# Reshaping a nanobody against a bacterial NUDIX protein

Our starting design was a nanobody of 121 residues that laid all three CDR loops, and part of its framework, against a glutamate-rich face of a putative bacterial NUDIX family NTP pyrophosphohydrolase. Nothing here was measured: every structure and every effect was predicted.

The target: MLTGTRIAILTLSMAKQSAGILLYRRKDEQLEVFLAHPGGPFWAKKDAGSWSVPKGEYEEGEAPLQAAIREFEEETGYRPSGDFMQLSTIRQKGHKTVHCWAVAGDLDADSIVSNEFEMEWPPHSGKMRSFPEIDRAAWFPVDMAREKINERQAGFIDELIKRIDE

The starting nanobody: EVQLVESGGGLVQAGGSLRLSCAASGRTFSNIRLGWFRQAPGKERTFVARINWARGFTYYADSVKGRFTISRDNAKNTVYLQMNSLKPEDTAIYYCAAKILRGDHNYTTYWGQGTQVTVSS

Modelled complex:
């Protein structure tokens, strides 16, 4: 072992913060929001309650809004800009805090190029397979978005509706 | 399992340069999110720079923008941090980190052991 050279040691995950963007638009007088669906074999057949705002974990030293913009860009290729409306922070399973901002924007959901991840599949097969992190994305009218989104995130939709027309 | 091997730390005079390397080994890493963090004495570990493996987008803490450059070598599964115009305030242990999405869509973060960077006046 030389100075400046290290072999990594797996560490336990620390308490985590995530930040995300609820991108919204108006189309034909309807308020729509952009949601993403998780890829991989555990999620492939699930729909209602399985969608999420694009979000990701960030570490200290990065402002949460900057992390939200970065994570959205990393997942979608689209960099949100404009007037960000901070939504109420939520908690999710595993000591995760989720910060979220709503902002107006428009992107082509069919043009998204997802990052991939690898996992052993089938279980105990010895076979490593690649799957997209996001296997599909779409714009939903807000009433449909409430049915699609993870129930812990549904409050983001409700808060947007309440505040955007005030 | 992911192993991270850091190198390139040391002592340098203010205004000087260093290049840190972090080699990732283990699984195939087509979508590893690699980055650099640092911890100054008595302070919490903070973000320095990150590169998105698939798209190549780079992100920097405000304190290092314009002085530090993160880059990657896909063939070697290695990320680099070129540190120019170093200041005593950059003195810290620099950690490489890999953030990997698991099949349950939870992330695991792997940390290197760190490499000391000391910037003298």
């Amino acid at each position: 072992m030389l100075t400046g050279t290290r072999i990594a040691i797996l560490t336990l995950s620390m308490a985590k913060q995530s930040a995300g963007i609820l991108l919204y638009r108006r189309k034909d007088e309807q308020l729509e929001v952009f949601l993403a669906h998780p890829g991989g074999p555990f999620w492939a057949k699930k729909d209602a309650g399985s969608w999420s705002v694009p979000k990701g974990e960030y570490e200290e030293g990065e402002a949460p809004l900057q992390a939200a913009i970065r994570e959205f860009e990393e997942e979608t290729g689209y960099r949100p800009s404009g007037d960000f409306m901070q939504l109420s922070t939520i908690r999710q399973k595993g000591h995760k805090t989720v910060h979220c901002w709503a902002v107006a924007g428009d992107l082509d959901a069919d043009s998204i190029v997802s990052n991939e991840f690898e996992m052993e599949w089938p279980p105990h097969s010895g076979k490593m397979r690649s799957f997209p992190e996001i296997d599909r994305a779409a714009w939903f009218p807000v009433d449909m978005a409430r049915e699609k989104i993870n129930e812990r995130q549904a409050g983001f939709i409700d808060e947007l509706i309440k505040r955007i027309d005030e | 399992e992911v192993q991270l091997v850091e190198s390139g730390g040391g002592l340098v005079q203010a205004g000087g340069s260093l290049r840190l390397s972090c080699a990732a080994s283990g699984r195939t890493f087509s979508n590893i999110r690699l980055g650099w963090f640092r911890q100054a004495p008595g302070k919490e570990r903070t973000f320095v720079a990150r590169i998105n493996w698939a798209r190549g987008f780079t992100y920097y803490a405000d304190s290092v923008k314009g002085r530090f450059t993160i880059s990657r070598d896909n063939a070697k599964n290695t990320v680099y941090l070129q540190m120019n115009s170093l200041k005593p305030e950059d003195t810290a242990i620099y950690y490489c980190a890999a953030k990997i999405l698991r099949g349950d869509h939870n992330y695991t973060t792997y940390w290197g052991q760190g490499t000391q960077v000391t910037v003298s006046s």

We will number residues sequentially along each chain, without an antibody scheme. At the centre, the binder's Arg33, Arg50 and Lys99 formed salt bridges within a cluster of target glutamates, Glu71, Glu74 and Glu133. The aromatic rings of CDR2 rested on the target helix carrying Glu73, CDR3 reached target Phe117, and the framework covered the target loop around Glu59.

## Step 1: p.Phe57Ile

Let us begin in CDR2, where Phe57 lay against target Glu73. With isoleucine there, the modelled interaction was about as strong, and the starting design stayed. Isoleucine still touched Glu73, which suggests that this contact did not require an aromatic ring.

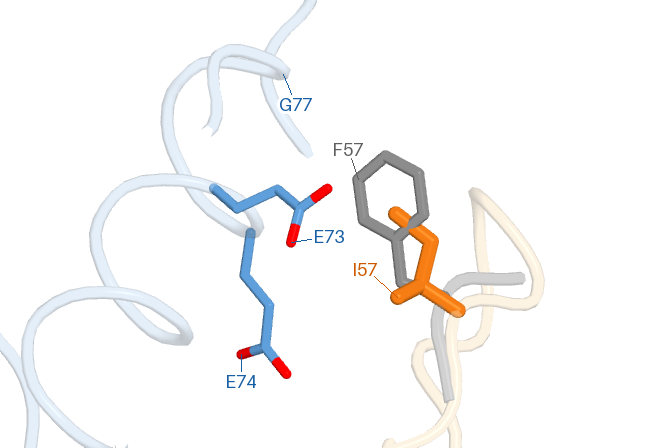
Binder p.Phe57Ile beside target Glu73, Glu74 and Gly77, with the old side chain gray, the new one orange and target residues blue. Dashes in these pictures mark polar contacts in a single prediction; a bond that most other predictions lack is treated as absent in the text.

## Step 2: p.Thr108Glu

Thr108 in CDR3, which had no stable contact with the target, became glutamate. Predicted binding hardly moved, and threonine remained. The glutamate found no steady partner either, which probably explains why its charge was tolerated.

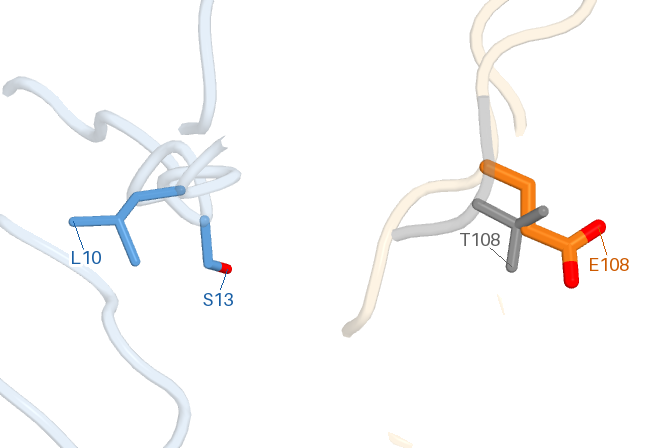
Binder p.Thr108Glu with target Leu10 and Ser13.

## Step 3: p.Arg55Tyr

Arg55 in CDR2 hydrogen-bonded to the target backbone at Glu74 and Val113. Putting tyrosine there gave a poorer predicted binder, which was set aside. The pose shifted, and the ring lay against target Glu74, Thr76, Gly77 and Val113, keeping only the Val113 hydrogen bond. Extra packing apparently could not replace arginine's charge and its bond to Glu74.

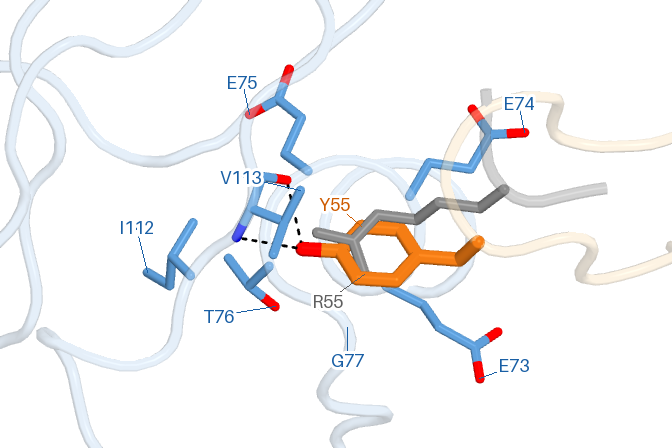
Binder p.Arg55Tyr with target Glu74, Thr76, Gly77 and Val113.

## Step 4: p.Phe57Pro

Back at binder Phe57, the ring resting on target Glu73 gave way to proline. The modelled interaction got weaker, so phenylalanine stayed. This variant could not be placed reliably on the target. Proline restricts the backbone and lacks an amide hydrogen, so it may have distorted CDR2 where isoleucine did not.

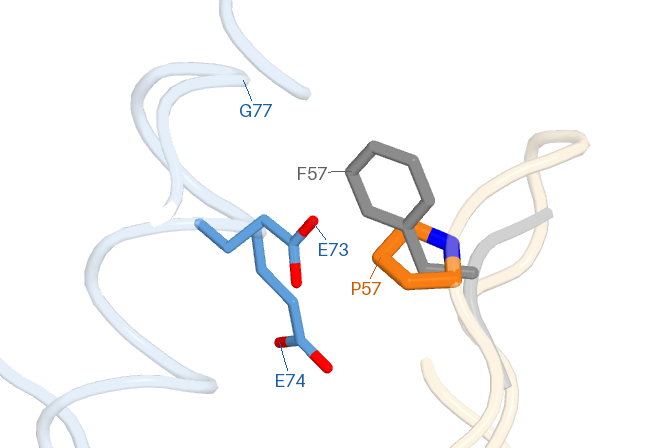
Binder p.Phe57Pro laid onto the earlier design's pose, with target Glu73, Glu74 and Gly77.

## Step 5: p.Leu101Met

Leu101 in CDR3 sat against target Phe117 and Glu133. Methionine in its place made a better predicted binder, which became the best design so far. Its partners were the same, so the contacts alone did not explain the gain. Perhaps the flexible, unbranched chain fitted more comfortably against the aromatic ring.

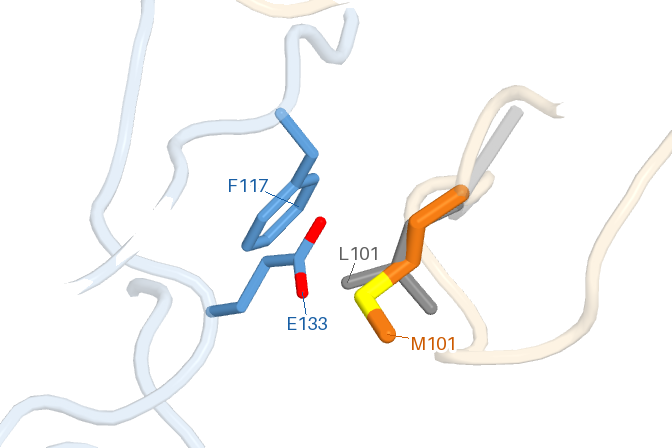
Binder p.Leu101Met with target Phe117 and Glu133.

## Step 6: p.Lys99Arg

With Met101 carried forward, arginine replaced Lys99 of CDR3, which had bonded to the backbone of target Glu57 and paired with Glu71. The result was probably a poorer predicted binder, and lysine was retained. Arginine kept the salt bridge but lost the Glu57 contacts, possibly because its broader tip fitted less well.

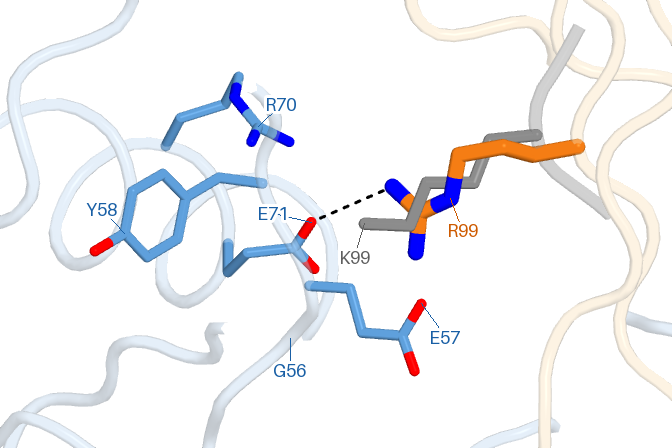
Binder p.Lys99Arg with target Glu57, Arg70 and Glu71.

## Step 7: p.Arg55Asp

Here binder Arg55, the link to the target backbone at Glu74 and Val113, became aspartate. The modelled interaction got far weaker, and the substitution was dropped. No dependable pose emerged, but a short, negative side chain would plausibly lose those hydrogen bonds and be repelled by the acidic surface.

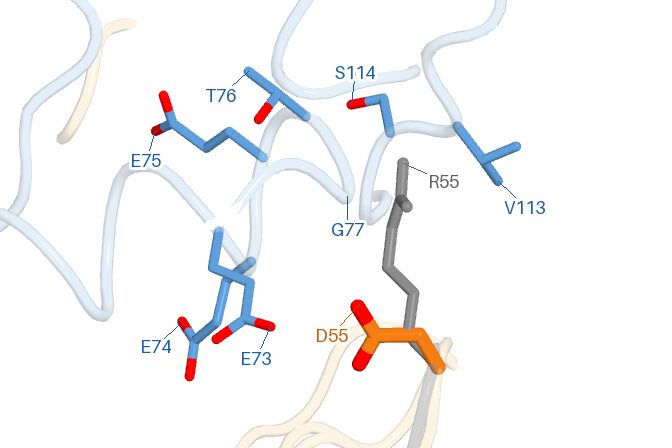
Binder p.Arg55Asp laid onto the earlier design's pose, with target Glu73, Glu74 and Val113.

## Step 8: p.Arg50Gln

Now consider Arg50 in CDR2, which formed salt bridges with target Glu71 and Glu74 while lying against target Arg70. Glutamine here strengthened the modelled interaction and joined Met101 in the best design so far. It hydrogen-bonded to Glu74 in a shifted pose. Relief from the repulsion between two arginines may have outweighed the lost salt bridges.

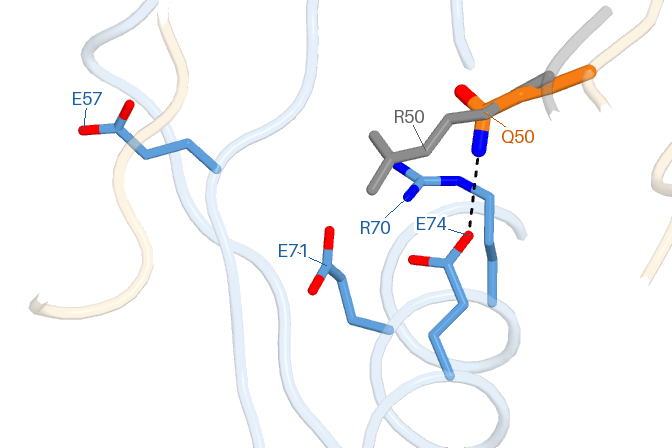
Binder p.Arg50Gln with target Arg70, Glu71 and Glu74.

## Step 9: p.Arg55Asp

On this new background, aspartate again replaced binder Arg55, which still held the backbone of target Glu74 and Val113. The variant was a poorer predicted binder, and arginine stayed. Aspartate only grazed target Asn115, while binder Phe57 and Tyr59 lost contacts with the helix. As with tyrosine, the likely cost was the loss of a long, positive hydrogen-bond donor.

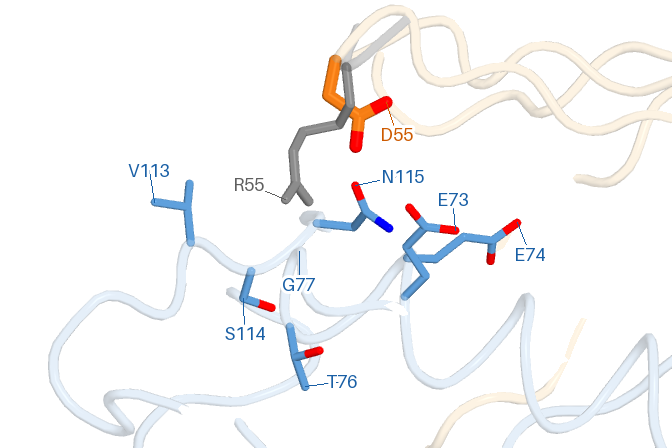
Binder p.Arg55Asp with target Glu74, Val113 and Asn115.

## Step 10: p.His105Lys

His105 in CDR3 hydrogen-bonded to target Lys55, Glu57, Glu75 and Glu133. Exchanging it for lysine left predicted binding much the same, so histidine remained. Lysine touched target Pro38 and bonded to the Glu133 backbone, while binder Arg33 regained a salt bridge to Glu133. These gains may have balanced the losses.

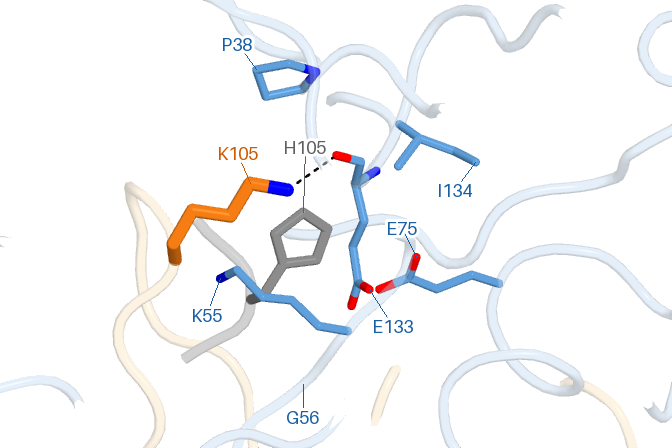
Binder p.His105Lys with target Pro38, Lys55, Glu75 and Glu133.

## Step 11: p.Thr109Asp

Further along CDR3, aspartate replaced Thr109, which touched and hydrogen-bonded to target Glu59. This weakened the modelled interaction and was not kept. Aspartate gained a salt bridge to target Lys16 but placed its charge near Glu59. Losing threonine's fit probably mattered, and repulsion may have added to the cost.

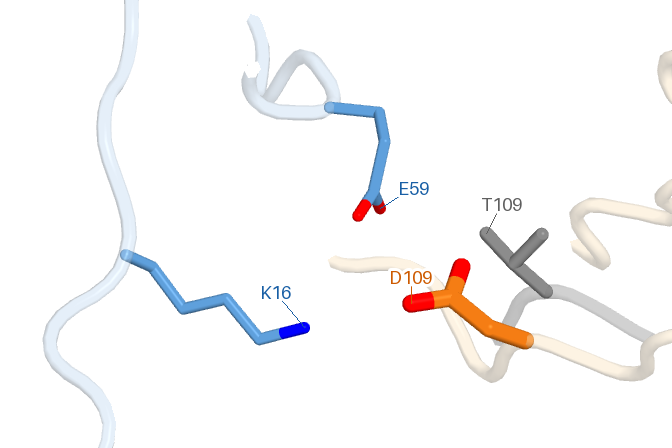
Binder p.Thr109Asp with target Lys16 and Glu59.

## Step 12: p.Phe29Leu

Over in CDR1, Phe29 only brushed target Glu118. Leucine made neither a better nor a poorer predicted binder and was not carried forward. It had no lasting target contact, so little seems to have changed at the interface.

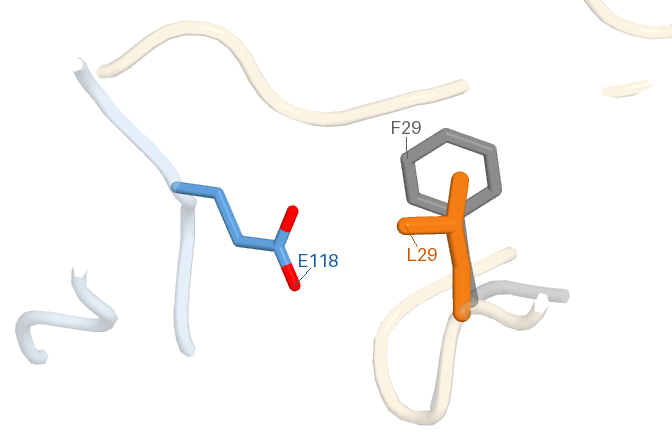
Binder p.Phe29Leu with target Glu118.

## Step 13: p.His105Asn

Binder His105, with its bonds to target Lys55, Glu57, Glu75 and Glu133, next became asparagine. The modelled interaction held level, and histidine stayed. Asparagine preserved the bonds to all but Glu133, so its amide could apparently do much of the ring's polar work.

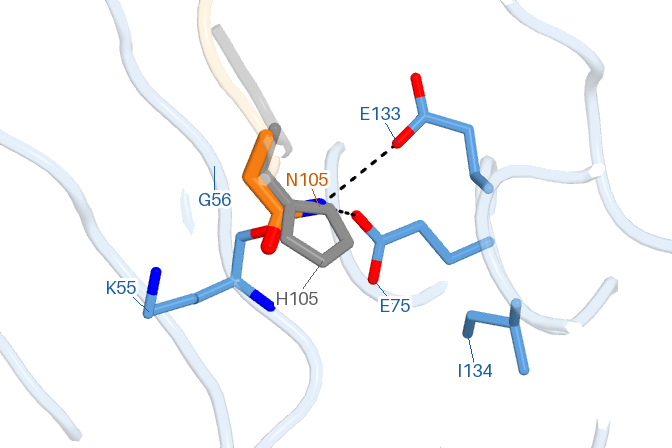
Binder p.His105Asn with target Lys55, Gly56, Glu75 and Glu133.

## Step 14: p.Thr109Asn

Asparagine then replaced binder Thr109, the partner of target Glu59. A poorer predicted binder resulted, and threonine was retained. Asparagine still touched and bonded to Glu59, although binder His105 lost its bonds to target Glu133. Since both neutral and acidic replacements fared worse, threonine's compact, branched shape may have been what counted.

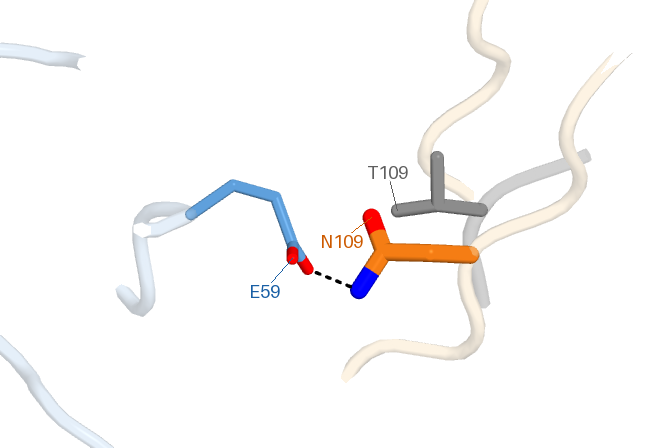
Binder p.Thr109Asn with target Glu59.

## Step 15: p.Asp104Asn

Asp104 in CDR3, in glancing contact with target Glu133, became asparagine. Predicted binding was essentially unchanged, so aspartate remained. Asparagine lay against target Phe42 and bonded to Trp43, but binder residues 105 to 107 lost hydrogen bonds, perhaps cancelling the benefit.

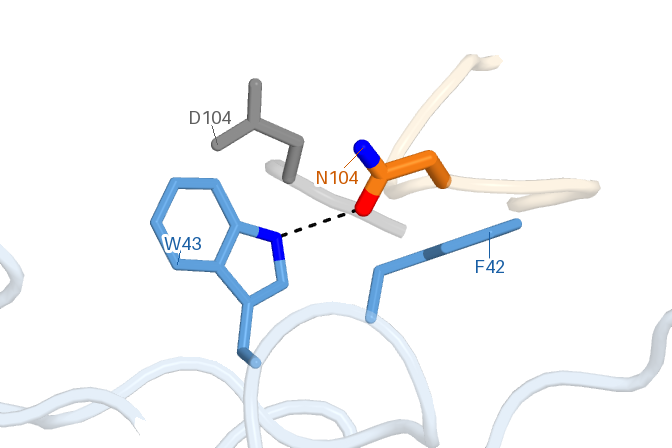
Binder p.Asp104Asn with target Phe42 and Trp43, the old binder laid onto the new pose.

## Step 16: p.Phe29Ser

Serine took the place of binder Phe29, which had only skimmed target Glu118. The modelled interaction got stronger, and the substitution was kept. Serine made no steady contact itself, but the pose shifted: binder Arg33 paired with target Glu133, binder Phe37 met target Gly61, and binder Gln50 met target Arg70, while binder His105 lost hydrogen bonds. The effect was presumably indirect, with a small polar residue letting CDR1 settle in a way leucine had not.

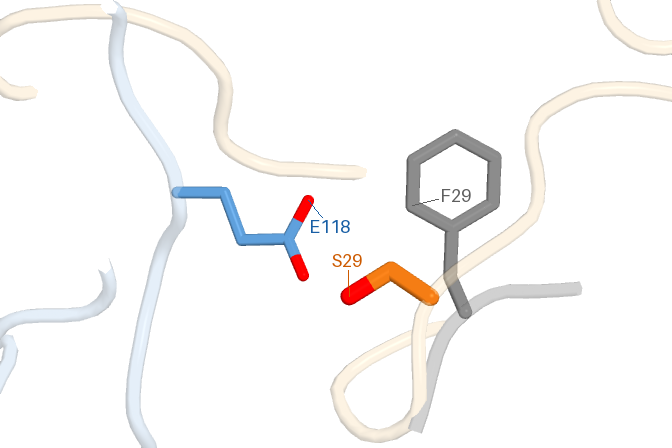
Binder p.Phe29Ser with target Glu118.

## What this target wants from a binder

The best design overall carried p.Phe29Ser, p.Arg50Gln and p.Leu101Met, and was a far better predicted binder than the start.

Its sequence: EVQLVESGGGLVQAGGSLRLSCAASGRTSSNIRLGWFRQAPGKERTFVAQINWARGFTYYADSVKGRFTISRDNAKNTVYLQMNSLKPEDTAIYYCAAKIMRGDHNYTTYWGQGTQVTVSS

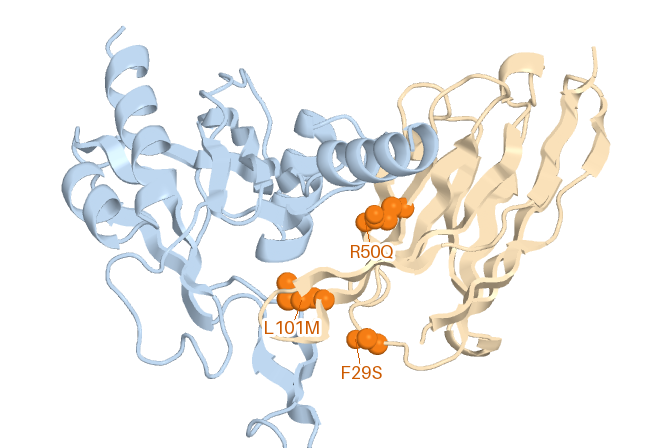
The final complex, with the target pale blue, the binder pale orange and the substituted side chains as orange spheres.

So what should we take away? The predictions favored precisely placed positive charge on the binder: Arg55 reaching the target backbone at Glu74 and Val113, and probably lysine at 99 beside target Glu71. Binder Arg33 also paired with glutamates, though it was never varied. Next to target Arg70, however, neutral glutamine was preferred at binder position 50.

Around that centre, they favored binder Met101 against target Phe117, binder Thr109 against target Glu59, and a small polar residue at binder position 29. The binder's Tyr59 and framework Phe37, Phe47 and Trp111 supplied aromatic packing that went untested. Its position 57 accepted phenylalanine or isoleucine, and 105 accepted several polar side chains.

The predictions argued against proline at binder position 57, tyrosine or aspartate at 55, and aspartate or asparagine at 109. Even on this acidic surface, the value of a charge seemed to depend on its immediate neighbours.